User: A glutamate on a target helix is ringed by backbone hydrogen bonds with my nanobody's CDR2. The target is a fibronectin type-III domain-containing protein from Geobacter sp.

Target: MSVEQFETILANLSDGDFVLRMRHFADKIESHAAYREPPPDWVPGAVRIRGNADRLSEWVAVVAEDKQQEPGKVASRAKGSRDMTFATQWIVMYADHHNDPSLLENLGLELKQRKYSKAAGSLLPKKPMIFEVTNLEDKSGSISMHVKKWPGKGSVEIWYCDTDPKDEASWKRLTHSYECRFEHHGLEPVKKYYFKARYDSPAGPGPWSEIVTLVVI

Starting nanobody: QVQLQESGGGLVQAGGSLRLSCAASGQTSGIYTMGWFRQAPGKEREFVALIGWKLGATYYADSVQGRFTISRDNAETTVYLQMNSLKPEDTAVYYCAAGRGPFLIRAEEYDYWGQGTQVTVSS

Backbone model:
Amino acid sequence: MSVEQFETILANLSDGDFVLRMRHFADKIESHAAYREPPPDWVPGAVRIRGNADRLSEWVAVVAEDKQQEPGKVASRAKGSRDMTFATQWIVMYADHHNDPSLLENLGLELKQRKYSKAAGSLLPKKPMIFEVTNLEDKSGSISMHVKKWPGKGSVEIWYCDTDPKDEASWKRLTHSYECRFEHHGLEPVKKYYFKARYDSPAGPGPWSEIVTLVVI
Amino acid sequence: QVQLQESGGGLVQAGGSLRLSCAASGQTSGIYTMGWFRQAPGKEREFVALIGWKLGATYYADSVQGRFTISRDNAETTVYLQMNSLKPEDTAVYYCAAGRGPFLIRAEEYDYWGQGTQVTVSS
Repeated sequence: MSVEQFETILANLSDGDFVLRMRHFADKIESHAAYREPPPDWVPGAVRIRGNADRLSEWVAVVAEDKQQEPGKVASRAKGSRDMTFATQWIVMYADHHNDPSLLENLGLELKQRKYSKAAGSLLPKKPMIFEVTNLEDKSGSISMHVKKWPGKGSVEIWYCDTDPKDEASWKRLTHSYECRFEHHGLEPVKKYYFKARYDSPAGPGPWSEIVTLVVI
Repeated sequence: QVQLQESGGGLVQAGGSLRLSCAASGQTSGIYTMGWFRQAPGKEREFVALIGWKLGATYYADSVQGRFTISRDNAETTVYLQMNSLKPEDTAVYYCAAGRGPFLIRAEEYDYWGQGTQVTVSS
């Protein structure tokens, strides 16, 4: 996730939606792993971000009565946007350093889709925790696949391997679907297959699921 | 023109409490922030707390967070600063200020100032 992409998403929010985003974000970072130890003093914390939200709310209310105050509201929003960006970068760096992209989840950047155009879709997805593959008993070489729906926008990408799952070159794409349940036909019966799935989002693909092993019938 | 009158200052032992009041009179329409500042001898005037007039949102300096509470009378242009757990470092002249913009943290942004009230915290 780039600073330029994040700043563009924030710029497109209404003032009200931006206030809500800042408040939700402040609530989520208050107990976030990246903030358990005090960060450097230049990293905005929950108190500062919540204060920015309250400040913008007061400006919005004042501008409704006195439109000449608009430049002050614009300046207040710009400060809020910059602090959100710094705090997000801190969390992204922390998550990357610890090789744990799940630390980017539930930061309030994925609030209700009606209120967030493409903003929530810029975060990388987590790995699928539920991925099931079963035989279709009435169709030889046919399987049914189920991946738990990811609440963000995106699709599911499934790969398979019929040789050595530790060899990255042996994996092949099976399907790419916007559905959470689907069938695949034409596999070789009485043969062992390995499957893995990931979510694919506008920001890119997420981590692979645990590998599922099935003897196709 | 807006006039601000502070009251409630005085001498108090460390750990004690004081309540400051600030009454605004005159042309108070269009006041969107009221706040408290303080100035100790030899130091610059320091932000303490503010309250936004439209929504009542509050904001505090780090040094007073959790100990001081700013509030207002809903029907009048009067603000209060409840100061608890006072420390000798809180000794200063406390100034009430009012401004025509919302959520003003910098002293230069405030349009009206009171005369100040002395708060002295003895050890």

What surrounds that glutamate?

Expert: It is target Glu58, in a mostly helical site running from Asp54 to Gln69. The nanobody's CDR2 also reaches target Glu65, while CDR3 meets target Arg55, Trp59 and Gln69. Numbering is sequential along each chain, not an antibody scheme. The structures and binding effects here, however believable, are computed rather than measured.

User: What does p.Tyr59Glu + p.Pro102Thr do to the nanobody?

Expert: Binder Tyr59 in CDR2 has no consistent contact, and Pro102 in CDR3 rests against target Glu58, Trp59 and Val62. The variant comes out ahead in the prediction and becomes the running best, carrying both substitutions forward. Glu59 forms a salt bridge with target Arg55, while Thr102 stays against target Trp59 and hydrogen-bonds to Gln69. Binder Trp53 gains a backbone hydrogen bond to target Glu58. The added polar pairing probably helps, though neither substitution can be credited alone.

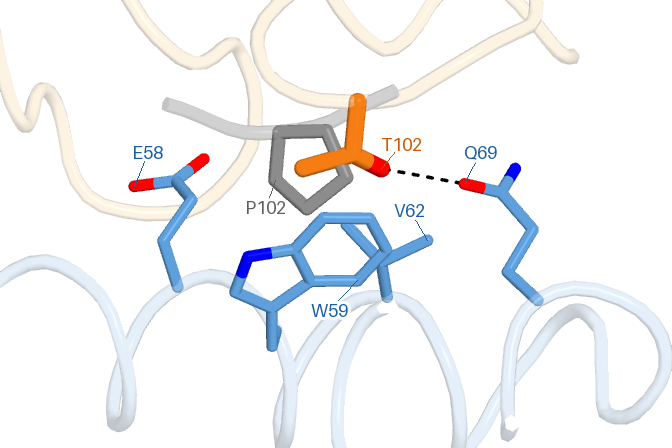
Binder p.Pro102Thr, with the old side chain gray, the new one orange, and target Glu58, Trp59, Val62 and Gln69 blue. Dashes in these pictures mark polar contacts in a single prediction; the text goes by what most predictions agree on, which may be fewer bonds.

User: How about p.Gly101Tyr + p.Phe103Tyr, both in CDR3?

Expert: Binder Gly101 only grazes target Gln69, and Phe103 lies against target Arg55, Glu58 and Trp59. In the prediction, this pair comes out behind the running best. Tyr101 leans on target Gln69, to which binder Thr102 loses a hydrogen bond. Tyr103 hydrogen-bonds to target Arg55 but leaves Glu58, so its hydroxyl may pull the ring out of place.

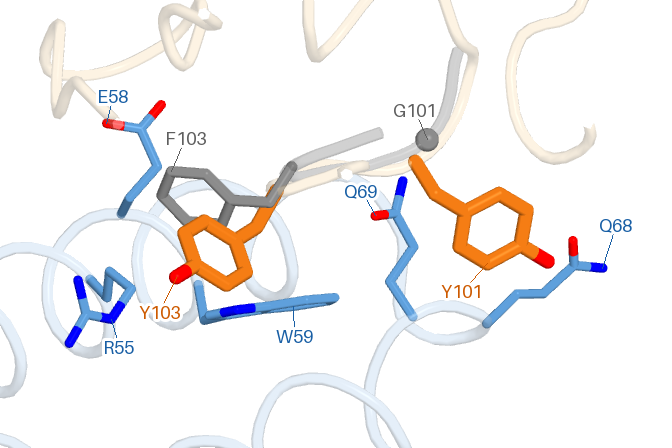
Binder p.Gly101Tyr + p.Phe103Tyr with target Arg55, Glu58, Trp59, Gln68 and Gln69.

User: And p.Thr102Gly + p.Phe103Trp?

Expert: Binder Thr102 touches target Trp59 and bonds to Gln69, while Phe103 covers target Arg55, Glu58 and Trp59. The variant comes out behind in the prediction. Trp103 keeps the same partners, but Gly102 makes only faint contact, and binder Arg100 loses its backbone hydrogen bond to target Gln69. Glycine may leave the loop too loose.

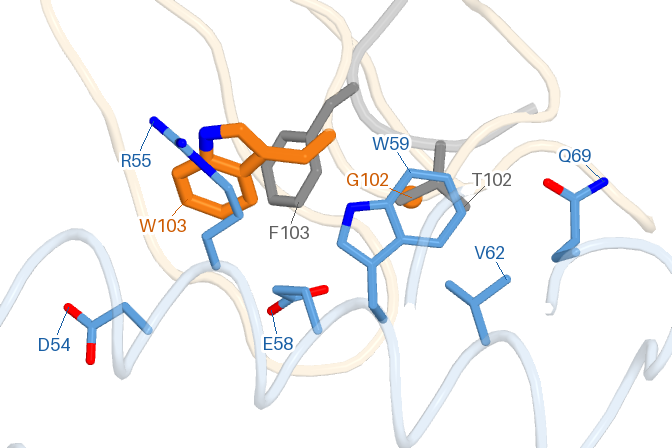
Binder p.Thr102Gly + p.Phe103Trp with target Asp54, Arg55, Glu58, Trp59, Val62 and Gln69.

User: What happens with p.Gly52Glu + p.Gly101Leu?

Expert: Binder Gly52 in CDR2 just brushes target Glu58, as Gly101 does target Gln69. This one comes out far behind in the prediction, with no reliable placement from which to read contacts. A glutamate beside target Glu58 could bring both crowding and charge repulsion.

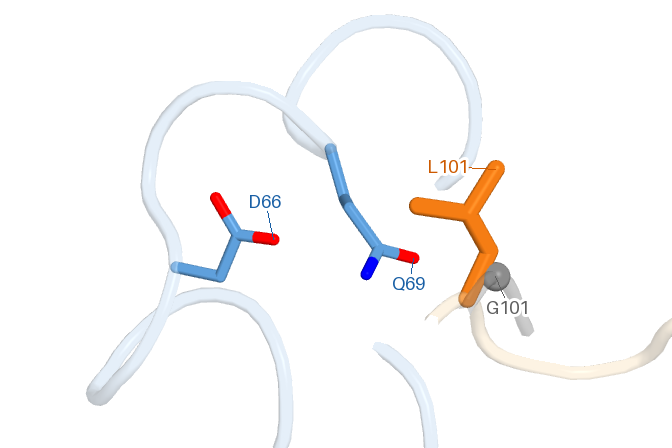
Binder p.Gly101Leu, overlaid on the running best's pose, with target Asp66 and Gln69.

User: What about p.Gly52Tyr + p.Gly56Pro?

Expert: Binder Gly52 lies at the edge of target Glu58, and Gly56 makes a backbone hydrogen bond to it. The prediction has this variant coming out far behind, its position on the target uncertain. Proline lacks an amide hydrogen and restricts the backbone, while tyrosine needs room, so either might distort the CDR2 turn.

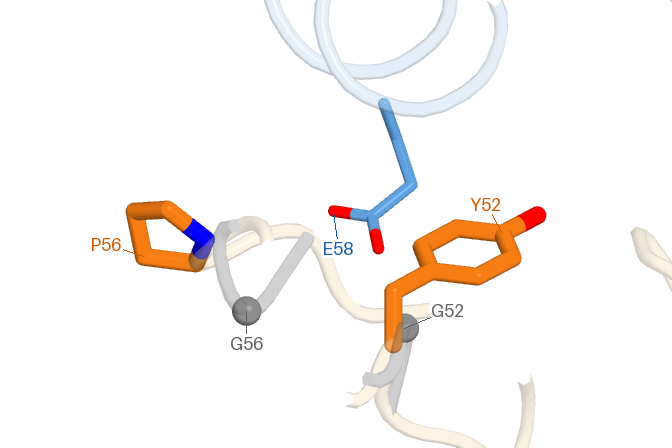
Binder p.Gly52Tyr + p.Gly56Pro, overlaid on the running best's pose, with target Glu58.

User: How does p.Tyr32Thr + p.Gly101Glu fare?

Expert: Binder Tyr32 in CDR1 lies against target Val62 and Asp66 and hydrogen-bonds to Glu65; Gly101 skims target Gln69. The pair comes out far behind in the prediction, and no trustworthy arrangement emerges. Threonine probably cannot match tyrosine's reach, and glutamate adds negative charge near an already acidic stretch.

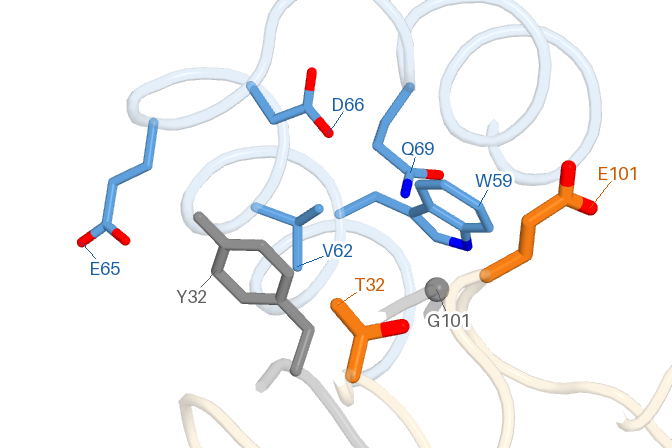
Binder p.Tyr32Thr + p.Gly101Glu with target Trp59, Val62, Glu65, Asp66 and Gln69.

User: And p.Gly101Gln + p.Thr102Tyr?

Expert: Binder Gly101 scarcely meets target Gln69, whereas Thr102 bonds to it and sits against target Trp59. Together these substitutions come out far behind in the prediction. The modelled complex is too uncertain to show why, though tyrosine may be too large for a place that accommodates proline or threonine.

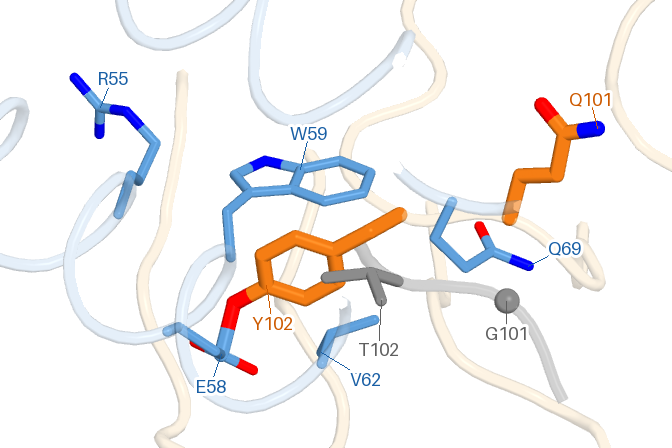
Binder p.Gly101Gln + p.Thr102Tyr with target Arg55, Glu58, Trp59, Val62 and Gln69.

User: What does p.Leu55Phe + p.Thr102Ser do?

Expert: Binder Leu55 in CDR2 covers target Ser57, Glu58 and Ala61, with a backbone hydrogen bond to Glu58. Binder Thr102 engages target Trp59 and Gln69. In the prediction the variant comes out far behind, without a dependable placement. A rigid ring may fit the helix less well than leucine, and serine lacks a methyl group that may help threonine pack.

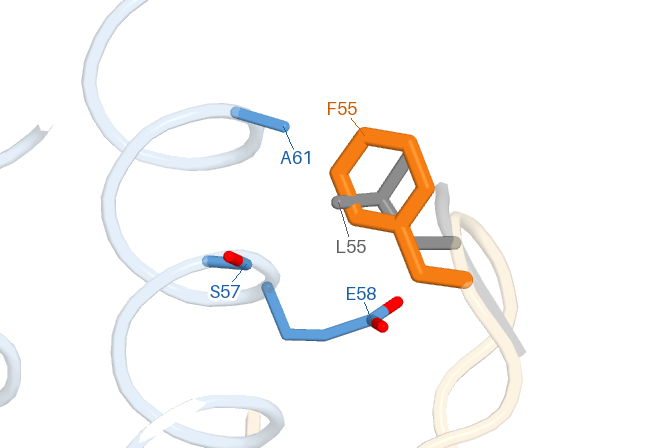
Binder p.Leu55Phe with target Ser57, Glu58 and Ala61.

User: How about p.Leu55Ile + p.Gly101Phe?

Expert: Binder Leu55 rests on target Ser57, Glu58 and Ala61, and Gly101 grazes target Gln69. This variant comes out about level in the prediction, so the running best stays. Ile55 loses target Ser57 but keeps the other contacts, including the backbone bond. Phe101 lies against target Gln69, while binder Thr102 trades a hydrogen bond there for contact with target Val62. Gains and losses may cancel, and bulk at binder position 101 appears tolerable in itself.

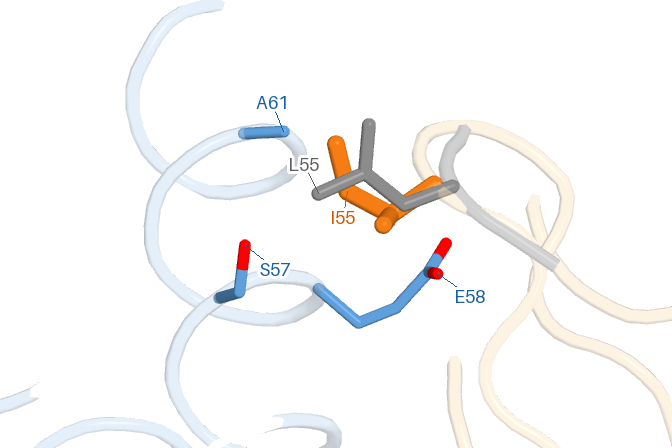
Binder p.Leu55Ile with target Ser57, Glu58 and Ala61.

User: What about p.Leu55Thr + p.Phe103Tyr?

Expert: Binder Leu55 and Phe103 both touch target Glu58, with the leucine also on target Ser57 and Ala61 and the ring on target Arg55 and Trp59. The result comes out far behind in the prediction, and its contacts cannot be assigned. Both substitutions put hydroxyls where nonpolar side chains pack, which may make burial more costly.

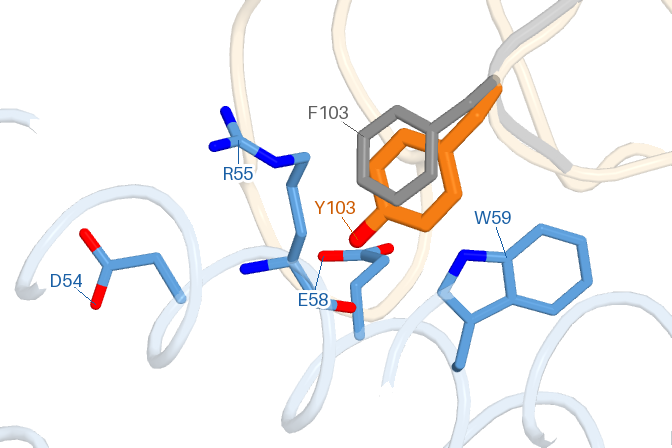
Binder p.Phe103Tyr, overlaid on the running best's pose, with target Asp54, Arg55, Glu58 and Trp59.

User: And p.Tyr32Ala + p.Gly101Tyr?

Expert: Binder Tyr32 reaches target Val62, Glu65 and Asp66, while Gly101 brushes target Gln69. The prediction has the pair coming out far behind. Ala32 only skims target Glu58 and Gln69, and Tyr101 rests on the latter. Binder Lys54 stops packing against target Glu65, and Thr102 swaps a hydrogen bond to target Gln69 for contact with Val62. Since Tyr101 also appears in a milder setback, losing the Tyr32 ring is a plausible cause, though not an isolated one.

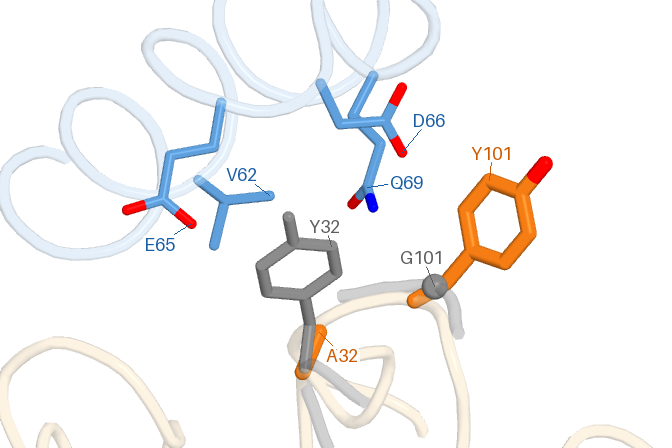
Binder p.Tyr32Ala + p.Gly101Tyr with target Val62, Glu65, Asp66 and Gln69.

User: What happens with p.Lys54Leu + p.Ala57Asp in CDR2?

Expert: Binder Lys54 forms a salt bridge with target Glu65 and lies along Ala61 and Val62; binder Ala57 touches target Asp54 and Glu58. Both make backbone hydrogen bonds to target Glu58. This variant comes out far behind in the prediction and cannot be placed reliably. Removing a positive charge and adding a negative one probably suits this acidic surface poorly.

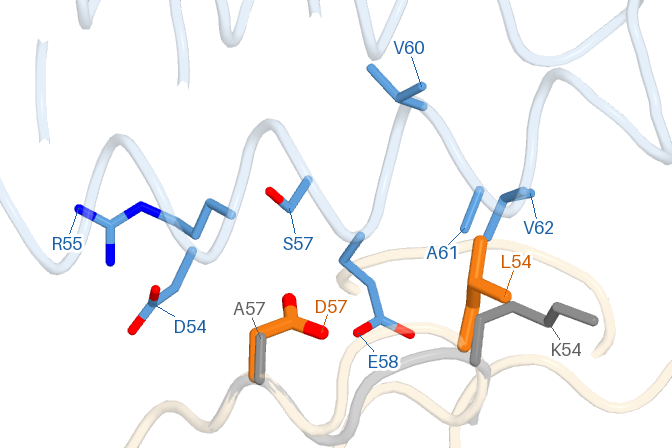
Binder p.Lys54Leu + p.Ala57Asp, overlaid on the running best's pose, with target Asp54, Arg55, Ser57, Glu58, Val60, Ala61 and Val62.

User: What about p.Tyr32Pro + p.Arg100Ser?

Expert: Binder Tyr32 contacts target Val62, Glu65 and Asp66, and Arg100 in CDR3 makes a backbone hydrogen bond to target Gln69. The pair comes out far behind in the prediction, with no clear binding position. Proline cannot supply tyrosine's aromatic ring or hydroxyl, and either substitution might reshape its loop.

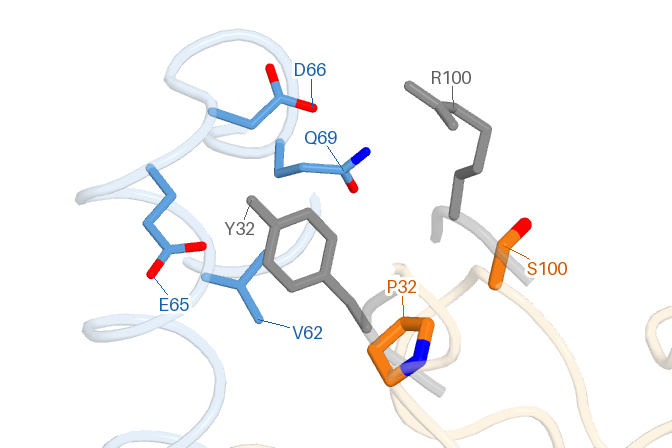
Binder p.Tyr32Pro + p.Arg100Ser with target Val62, Glu65, Asp66 and Gln69.

User: How does p.Lys54Phe + p.Phe103Gln fare?

Expert: Binder Lys54 pairs with target Glu65, and Phe103 sits against target Arg55, Glu58 and Trp59. In the prediction, the combination comes out far behind, its geometry unresolved. Phenylalanine cannot form the salt bridge and glutamine offers no aromatic face, so either loss could matter.

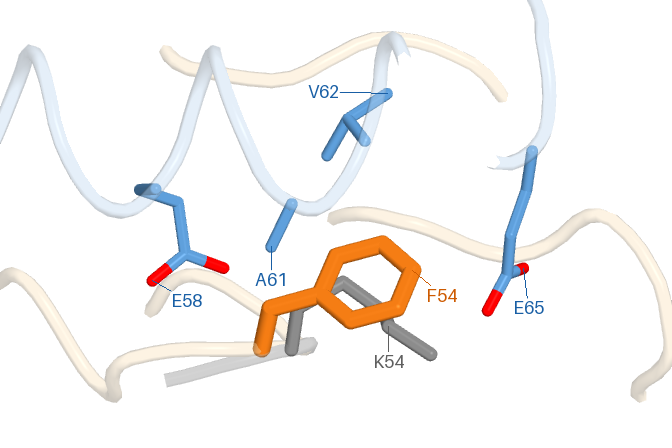
Binder p.Lys54Phe, overlaid on the running best's pose, with target Glu58, Ala61, Val62 and Glu65.

User: And p.Ala57Val + p.Gly101Thr?

Expert: Binder Ala57 rests on target Asp54 and Glu58, with a backbone hydrogen bond to the latter, and Gly101 grazes target Gln69. This variant comes out ahead in the prediction, so both substitutions join the running best. Val57 keeps alanine's contacts. Thr101 hydrogen-bonds to target Gln69, while binder Thr102 gives up its bond there and gains target Val62. Binder Lys54 no longer packs against target Glu65 but retains the salt bridge. Fuller packing by valine or the rearranged bonding could explain the gain.

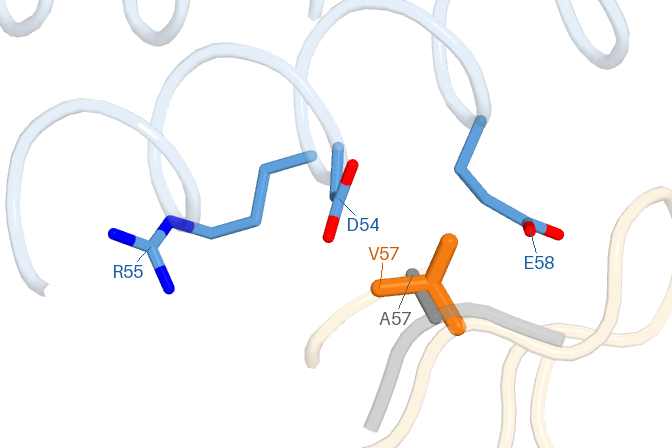
Binder p.Ala57Val with target Asp54, Arg55 and Glu58.

User: Which design is best overall?

Expert: The one carrying p.Ala57Val + p.Tyr59Glu + p.Gly101Thr + p.Pro102Thr. It comes out far ahead of the start in the prediction, with moderate confidence in the modelled interface.

Final nanobody: QVQLQESGGGLVQAGGSLRLSCAASGQTSGIYTMGWFRQAPGKEREFVALIGWKLGVTEYADSVQGRFTISRDNAETTVYLQMNSLKPEDTAVYYCAAGRTTFLIRAEEYDYWGQGTQVTVSS

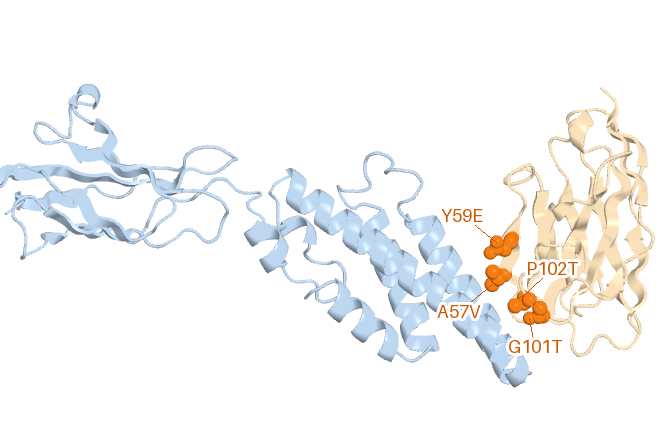
The final complex, with the target pale blue, the binder pale orange, and side chains that differ from the start as orange spheres.

User: What does this target want from a binder?

Expert: The predictions favor a CDR2 turn whose backbone, from binder Trp53 to Val57, hydrogen-bonds to target Glu58, with aliphatic side chains at binder positions 55 and 57. Salt bridges flank it: binder Lys54 to target Glu65, and binder Glu59 to target Arg55. They also favor aromatic rings, with binder Tyr32 at target Val62 and Glu65, and binder Phe103 across target Arg55, Glu58 and Trp59. Threonines suit binder positions 101 and 102, one bonding to target Gln69 and the other resting on target Trp59 and Val62.

Because the substitutions come in pairs, the cautions are inferences. In the binder, the predictions argue against filling in Gly52, putting proline at 56 or an acid at 57, shrinking Tyr32, removing the charge of Lys54, making position 55 aromatic or polar, and replacing Thr102 or Phe103.